How does a small protein grip a surface that mixes greasy side chains with charges, amides and exposed backbone? This site on a DUF3486 family protein from Vibrionaceae spans both helices and loops, and a binder has to fit the nonpolar parts without stranding polar groups away from water. Our candidate is an 88-residue helical minibinder. All the structures and outcomes here are computed predictions, untested by experiment.

Target sequence: MSEKLKGKELDTRIEHELLDMLNEGYERSPITQANLYRRLKGKRLISSKATLTSRKDLIETFAKEQIDSLGGTFGESVKSSRSMSRKELETANANLNDQVRESRRMVQQNTTCILSMIKVIRAQTTVKNIERCLSPYLIRELHELKMADKSNDDE

Starting binder sequence: SKGLDEMLVPDDKLFNINKAAYAIFPASADNIEEQLRIYFKLIKLIGEQAETPEIAKVAKQLMERFKERLAEMPDEVRERVEKFMAEN

Folding the sequences together gives this model.
């Protein structure tokens, strides 16, 4: 049996629930008409979505406040994605792909330079403990290079 | 294989990784710092164990180029690498 509340008393309970959702934060409890309906129906305070449609402005006010209180990189991402067009998204994706390709190219160049430097150092000096300077990734790349050289330099 | 001078003469691309990493992958700033630390360790190791004046000269030249490129890095990366250099 649902409890029947009057307009002002119902509005107070709805505002109380909206304040709870603000405290819980956007990630856990994003304020939307659907989420608010689920919470209020679960507490048996309402039985119809129409009750919330007539209060749309109140819900949107709290939703805006919740989003406006977001900070840092996550908050800026949420605000930006809600306004971006398809064309803007496609351009941003293309730019990111170009940046990823350039970054990979530069990492490969630096890795090649480091491994070439190590190969010459090993061939022309008695420097010891080179592998203690290297990351696990570079140690694996160095061992693969060493195996290839060993195969070529069997003589 | 190529001689030490030819291999150890880096072009402008050797230290451009910072620009790409910061533009695309903010979390990869640690990877750029790790690579800079590896370069520093290797250059220092070469200099400390240099058997000839020629190798010692190359190590010195590499360290000078490393410091020039480090000055071009974002402040937070440069400061952390400089702290690492002072401790090692």
């Amino acid at each position: 049996m649902s409890e029947k509340l009057k307009g002002k008393e119902l509005d107070t309970r709805i505002e109380h629930e909206l304040l709870d959702m603000l405290n819980e934060g956007y990630e856990r409890s994003p304020i939307t008409q659907a989420n608010l309906y689920r919470r209020l129906k679960g507490k048996r305070l309402i039985s119809s979505k129409a009750t919330l449609t007539s209060r749309k402005d109140l819900i949107e006010t709290f939703a805006k406040e919740q989003i406006d209180s977001l900070g840092g990189t996550f908050g800026e991402s949420v605000k930006s994605s809600r306004s971006m067009s398809r064309k803007e998204l496609e351009t941003a994706n293309a730019n990111l792909n170009d940046q990823v390709r350039e970054s990979r190219r530069m990492v490969q160049q630096n890795t090649t330079c480091i491994l070439s430097m190590i190969k010459v150092i090993r061939a022309q000096t008695t420097v010891k403990n080179i592998e203690r300077c290297l990351s696990p990734y570079l140690i694996r790349e160095l061992h693969e290079l060493k195996m290839a050289d060993k195969s070529n330099d069997d003589e | 294989s190529k001689g030490l001078d030819e291999m150890l003469v880096p072009d402008d691309k050797l230290f451009n990784i910072n620009k790409a990493a910061y533009a695309i992958f903010p979390a990869s700033a640690d990877n750029i710092e790790e690579q800079l630390r590896i370069y520093f360790k290797l250059i220092k190791l070469i200099g400390e164990q240099a058997e000839t004046p020629e190798i010692a000269k190359v190590a010195k030249q590499l360290m000078e180029r490393f410091k020039e490129r480090l000055a071009e890095m974002p402040d937070e990366v440069r400061e952390r690498v400089e702290k690492f250099m002072a401790e090692n």

Each round makes an edit to the current lead, the best design so far, beginning with the starting binder.

## Round 1: position 41

Q: Lys41, in the binder's second helix, rests against target Cys133. Does changing lysine 41 to leucine raise predicted binding?

A: It doesn't; it lowers it sharply, and the edit is dropped. The variant cannot be placed reliably on the target. Lysine may suit this spot because its carbon chain can pack while its charged tip stays in water.

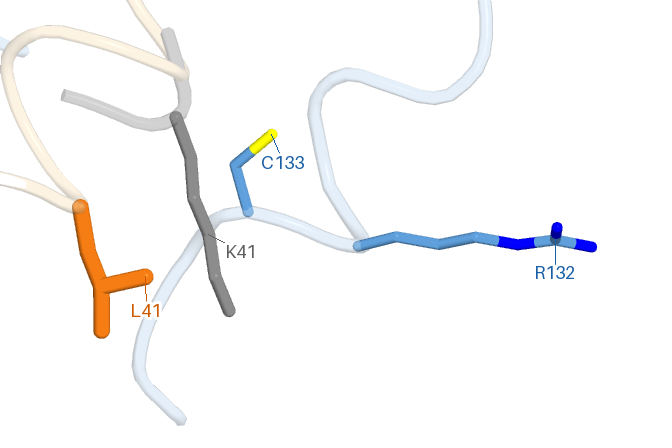
Lysine 41 to leucine, overlaid on the earlier pose, with the old side chain gray, the new one orange, and target Arg132 and Cys133 blue. Each close-up shows one of several predicted models, with close polar atoms joined by dashes; the text counts only contacts that most of the models share.

## Round 2: position 45

Q: One turn along, binder Leu45 nestles among target Val127, Ile130 and Cys133. Would leucine 45 to threonine be a step backward?

A: Yes, predicted binding worsens greatly, so leucine stays. No dependable bound arrangement emerges. Threonine is shorter and more polar, and probably covers this greasy patch poorly.

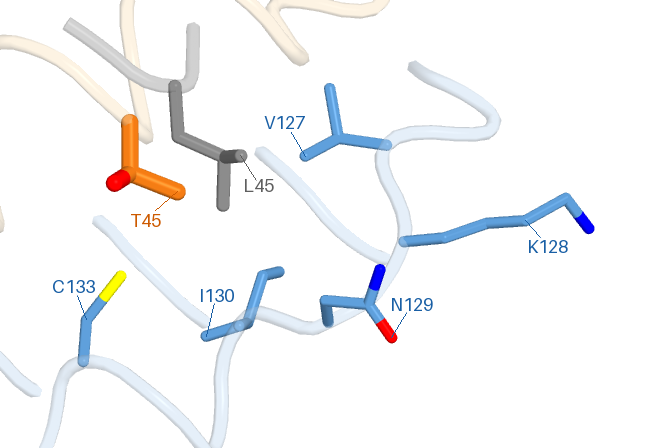
Leucine 45 to threonine, overlaid on the earlier pose near target Val127, Ile130 and Cys133.

## Round 3: position 49

Q: Binder Gln49, also in the second helix, touches target Val127 and hydrogen-bonds to the backbone of target Lys128. What does glutamine 49 to glutamate do to affinity?

A: It lowers the computed affinity and is set aside. The variant's placement is uncertain. Glutamate has a similar shape, but it cannot donate a hydrogen bond and its charge is costly to bury; either could matter here.

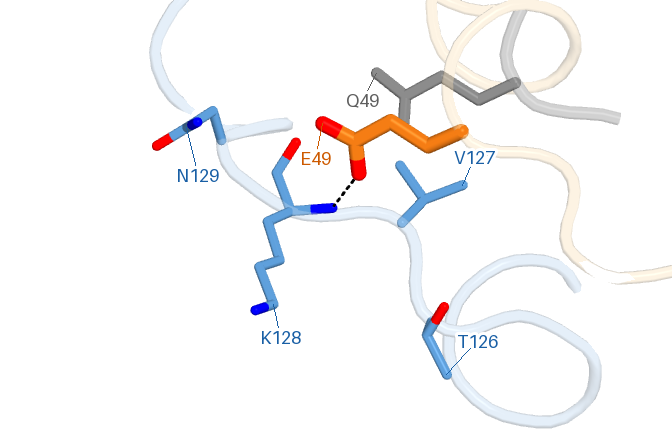
Glutamine 49 to glutamate beside target Val127 and Lys128.

## Round 4: position 42

Q: Leu42, in the binder's second helix, lies against target Met117 and Cys133. Does leucine 42 to phenylalanine compromise binding relative to the current lead?

A: Yes, severely, according to the prediction, and leucine is retained. No convincing complex forms in the model. Both residues are hydrophobic, so the rigid ring may simply be too bulky.

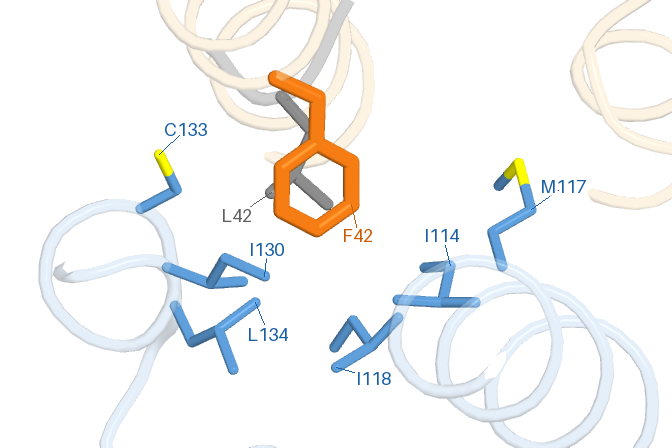
Leucine 42 to phenylalanine among target Ile114, Met117, Ile130 and Cys133.

## Round 5: position 24

Q: Ile24, in the binder's first helix, only grazes target Ser103. What is the net effect of changing isoleucine 24 to lysine?

A: A large gain in predicted binding, making this the current lead. Lys24 forms a salt bridge with target Glu102. The binder also shifts, bringing its Glu6, Lys13 and Ile17 against target Val120, Cys113 and Gln109, respectively. The charge pair plausibly helps seat the whole first helix.

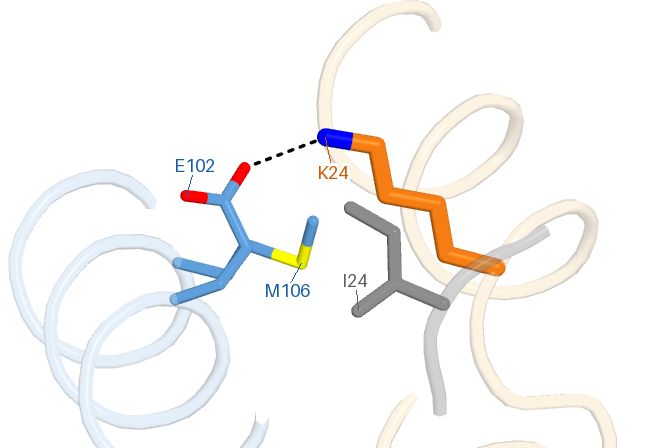
Isoleucine 24 to lysine near target Glu102 and Met106, with the old binder overlaid on the new pose.

## Round 6: position 62

Q: Leu62, in the binder's third helix, makes marginal contact with target Met117. Does leucine 62 to tyrosine raise binding?

A: It doesn't; predicted binding is about flat, and the lead stands. The tyrosine finds no lasting partner on the target, suggesting that this position contributes little to the interface.

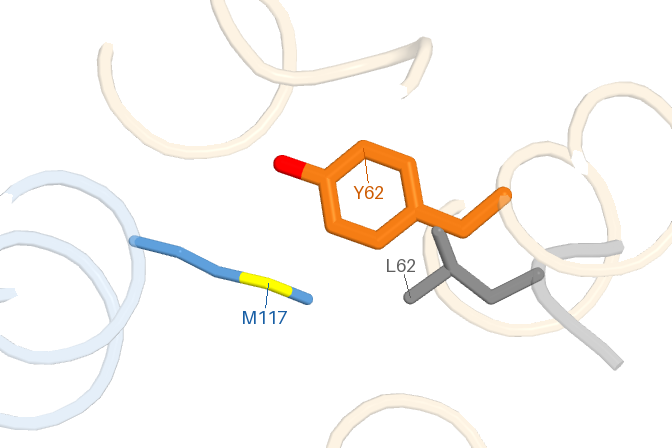
Leucine 62 to tyrosine with target Met117.

## Round 7: position 14

Q: Leu14, in the binder's first helix, sits against target Asn110. Would leucine 14 to tyrosine be a step backward?

A: No, the prediction is more like standing still, and leucine stays. The ring reaches target Cys113 and Ile114 as well as Asn110. The contacts do not explain why this wider coverage brings no benefit.

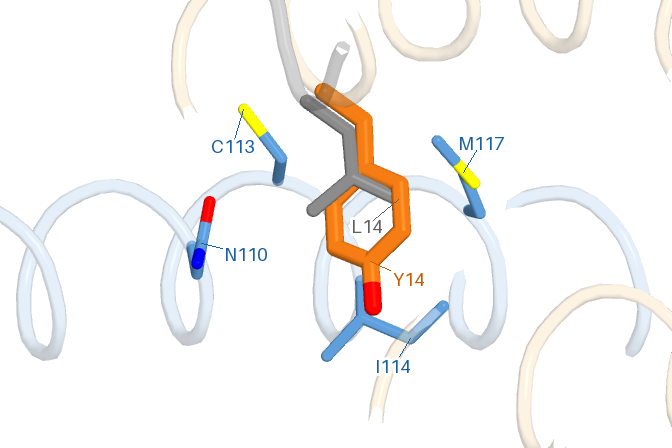
Leucine 14 to tyrosine beside target Asn110, Cys113 and Ile114.

## Round 8: position 28

Q: Ser28, early in the binder's second helix, has no consistent contact with the target. What does serine 28 to asparagine do to affinity?

A: It raises the modelled affinity and joins the current lead. Asn28 hydrogen-bonds to target Ser103, probably because the longer side chain spans a gap that serine cannot.

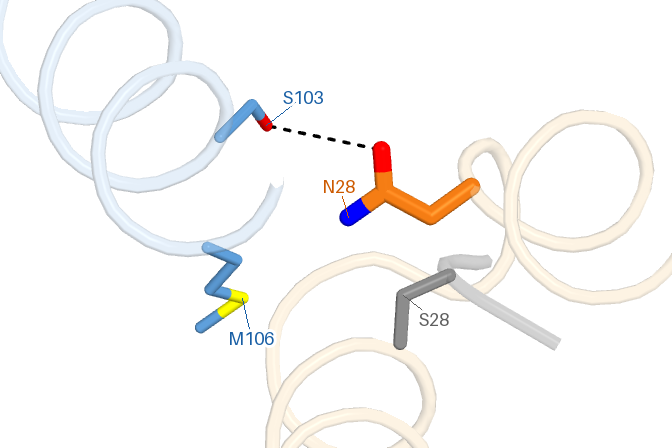
Serine 28 to asparagine near target Ser103 and Met106.

## Round 9: position 39

Q: In the current lead, Tyr39 of the second helix leans on target Met117. Does tyrosine 39 to tryptophan compromise binding?

A: Yes, predicted binding falls, so tyrosine remains. Tryptophan touches target Asn110, Cys113, Ile114 and Met117, but the binder sits differently. Accommodating the larger ring may spoil the fit elsewhere.

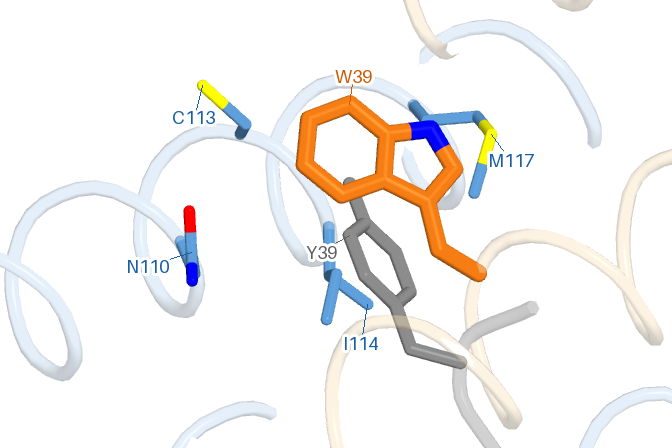
Tyrosine 39 to tryptophan near target Asn110, Cys113, Ile114 and Met117, with the old binder overlaid on the new pose.

## Round 10: position 49

Q: Binder Gln49 now lies against target Val127 and Lys128, still hydrogen-bonded to the latter's backbone. What is the net effect of glutamine 49 to isoleucine?

A: A large loss in computed binding, and the edit is discarded. Isoleucine merely brushes those residues, and its side chain cannot hydrogen-bond. A new bond from binder Glu51 to the backbone of target Thr126 does not compensate. Together with the glutamate result, this suggests that glutamine's neutral amide matters.

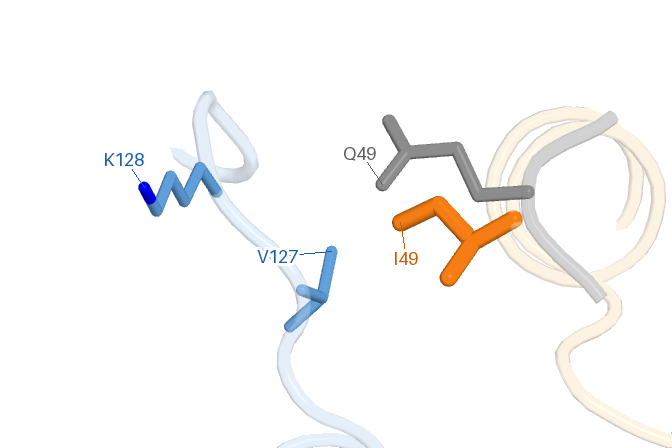
Glutamine 49 to isoleucine near target Val127 and Lys128, with the old binder overlaid on the new pose.

## Round 11: position 38

Q: Ile38, in the binder's second helix, fits against target Ile114 and Leu138. Does isoleucine 38 to leucine raise binding?

A: It doesn't; predicted binding drops steeply, and isoleucine stays. Leucine keeps target Ile114 but trades Leu138 for Cys133 and Leu134, while binder Gln35 moves from target Asn110 to Ile114. Since leucine and isoleucine are isomers, the likely issue is where the side chain branches.

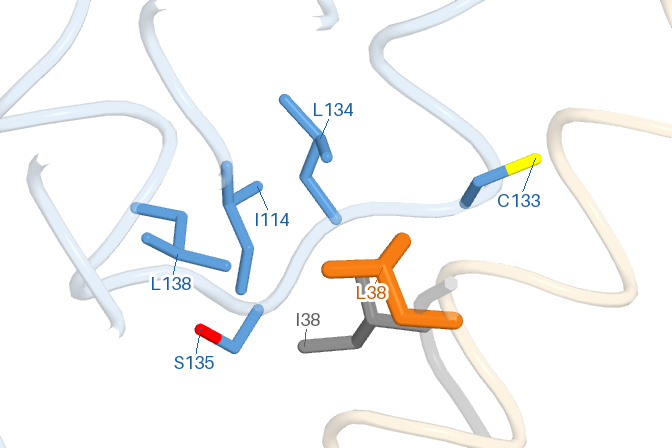
Isoleucine 38 to leucine among target Ile114, Cys133, Leu134 and Leu138.

## Round 12: position 18

Q: Asn18, in the binder's first helix, hydrogen-bonds to target Asn110. Would asparagine 18 to histidine be a step backward?

A: Yes, modelled binding worsens, so the lead is unchanged. Histidine still hydrogen-bonds to Asn110 and also presses against it, so the contacts leave this loss unexplained.

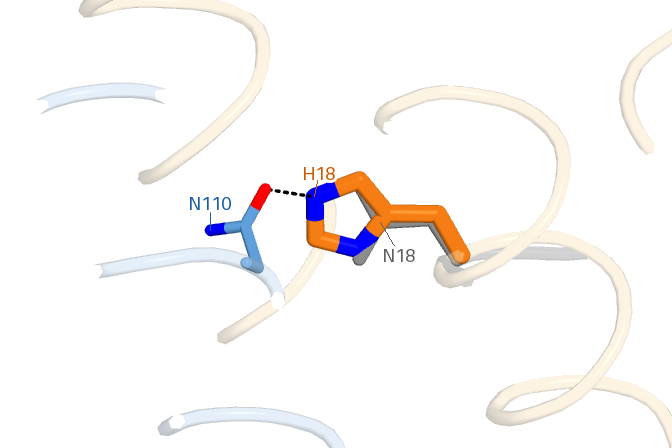
Asparagine 18 to histidine beside target Asn110.

## Round 13: position 3

Q: Gly3, early in the binder's first helix, scarcely reaches target Val120 and Gln124. What does glycine 3 to phenylalanine do to affinity?

A: It raises predicted affinity and is carried forward. The ring settles against target Val120, Ile121, Gln124 and Thr125, and binder Glu6 gains a hydrogen bond to Gln124. Phenylalanine probably buries surface that glycine leaves open.

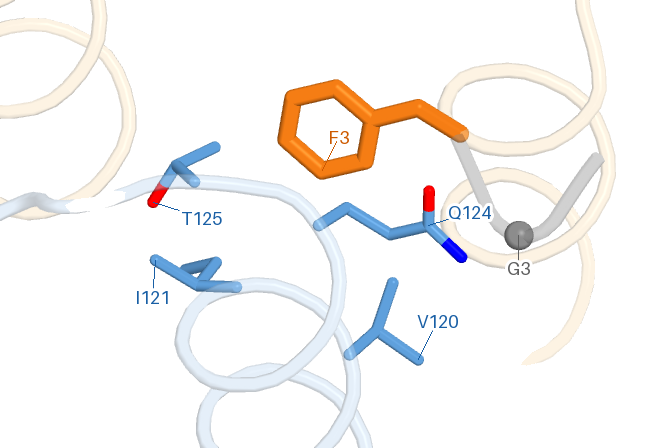
Glycine 3 to phenylalanine near target Val120, Ile121, Gln124 and Thr125, with the old binder overlaid on the new pose.

## Round 14: position 25

Q: Phe25, in a binder loop, rests on target Gln99 and Glu102. Does phenylalanine 25 to histidine compromise binding?

A: No, it roughly matches the current lead in predicted binding, though it is not adopted. Histidine touches the same residues, so either ring seems adequate against this polar surface.

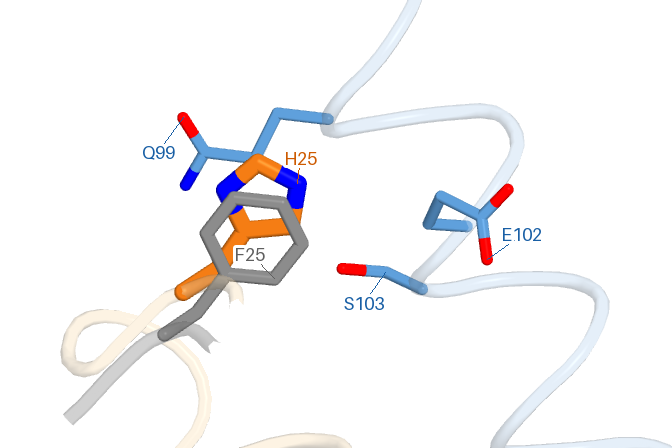
Phenylalanine 25 to histidine beside target Gln99 and Glu102.

## Round 15: position 51

Q: Glu51, in another binder loop, lies against target Thr126 and hydrogen-bonds to it. What is the net effect of glutamate 51 to aspartate?

A: Essentially none on computed binding, and glutamate stays. The shorter aspartate loses the packing but keeps the hydrogen bond, suggesting that the packing adds little.

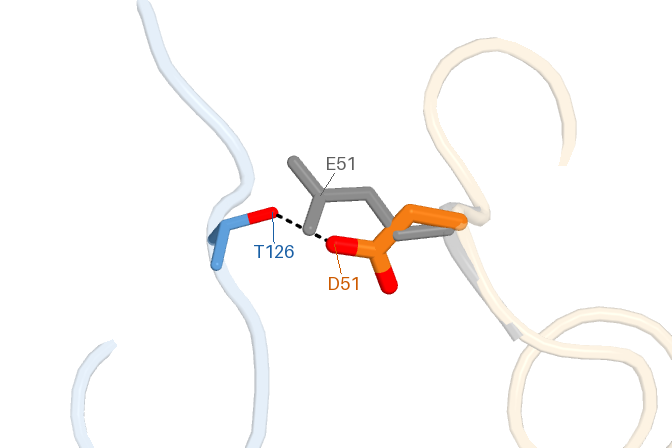
Glutamate 51 to aspartate beside target Thr126.

## Round 16: position 34

Q: Glu34, in the binder's second helix, just skims target Ser135. Does glutamate 34 to valine raise binding?

A: It doesn't; predicted binding holds about level, and the edit is left out. Valine makes no persistent target contact, although binder Phe25 now reaches target Asp98. Position 34 appears peripheral.

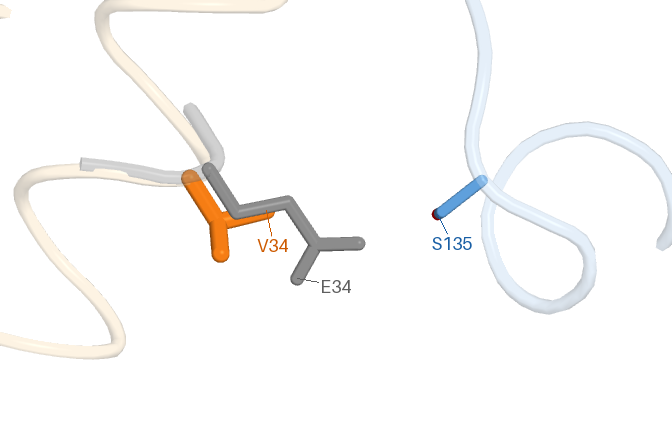
Glutamate 34 to valine with target Ser135.

## What this target wants

The best design overall combines isoleucine 24 to lysine, serine 28 to asparagine and glycine 3 to phenylalanine. It is predicted to bind far better than the start, with a confidently modelled interface.

Final binder sequence: SKFLDEMLVPDDKLFNINKAAYAKFPANADNIEEQLRIYFKLIKLIGEQAETPEIAKVAKQLMERFKERLAEMPDEVRERVEKFMAEN

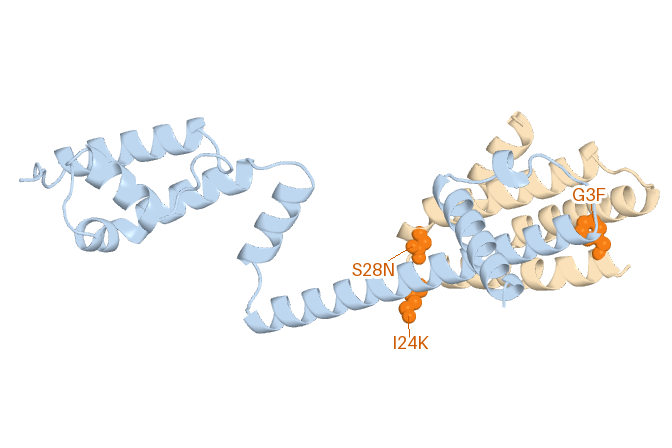
The whole final complex, with the target pale blue, the binder pale orange and the side chains that differ from the start as orange spheres.

The predictions favor a closely fitted hydrophobic face on the binder's second helix: Ile38 against target Ile114 and Leu138, Tyr39 against Met117, Leu42 against Cys133, and Leu45 among Val127, Ile130 and Cys133. Alongside it, they favor keeping binder Lys41 and the neutral amide of Gln49, which bonds to the backbone of target Lys128.

Elsewhere on the binder, they favor an aromatic ring at position 3 near target Val120 and Ile121, a positive charge at 24 opposite target Glu102, and small amides at 18 and 28. Binder Asn18 bonds to target Asn110. Asn28 ends up against target Met106, so its earlier hydrogen bond may not be its whole contribution. Binder positions 14, 25, 34, 51 and 62 tolerate the replacements tried without improving.

The predictions argue against enlarging, rebranching or adding polarity to the second helix's hydrophobic residues, and against making its Lys41 or Gln49 greasy. Touching more of the target is not enough in itself: the predicted gains come from giving little-used positions chemistry that complements the surface opposite them.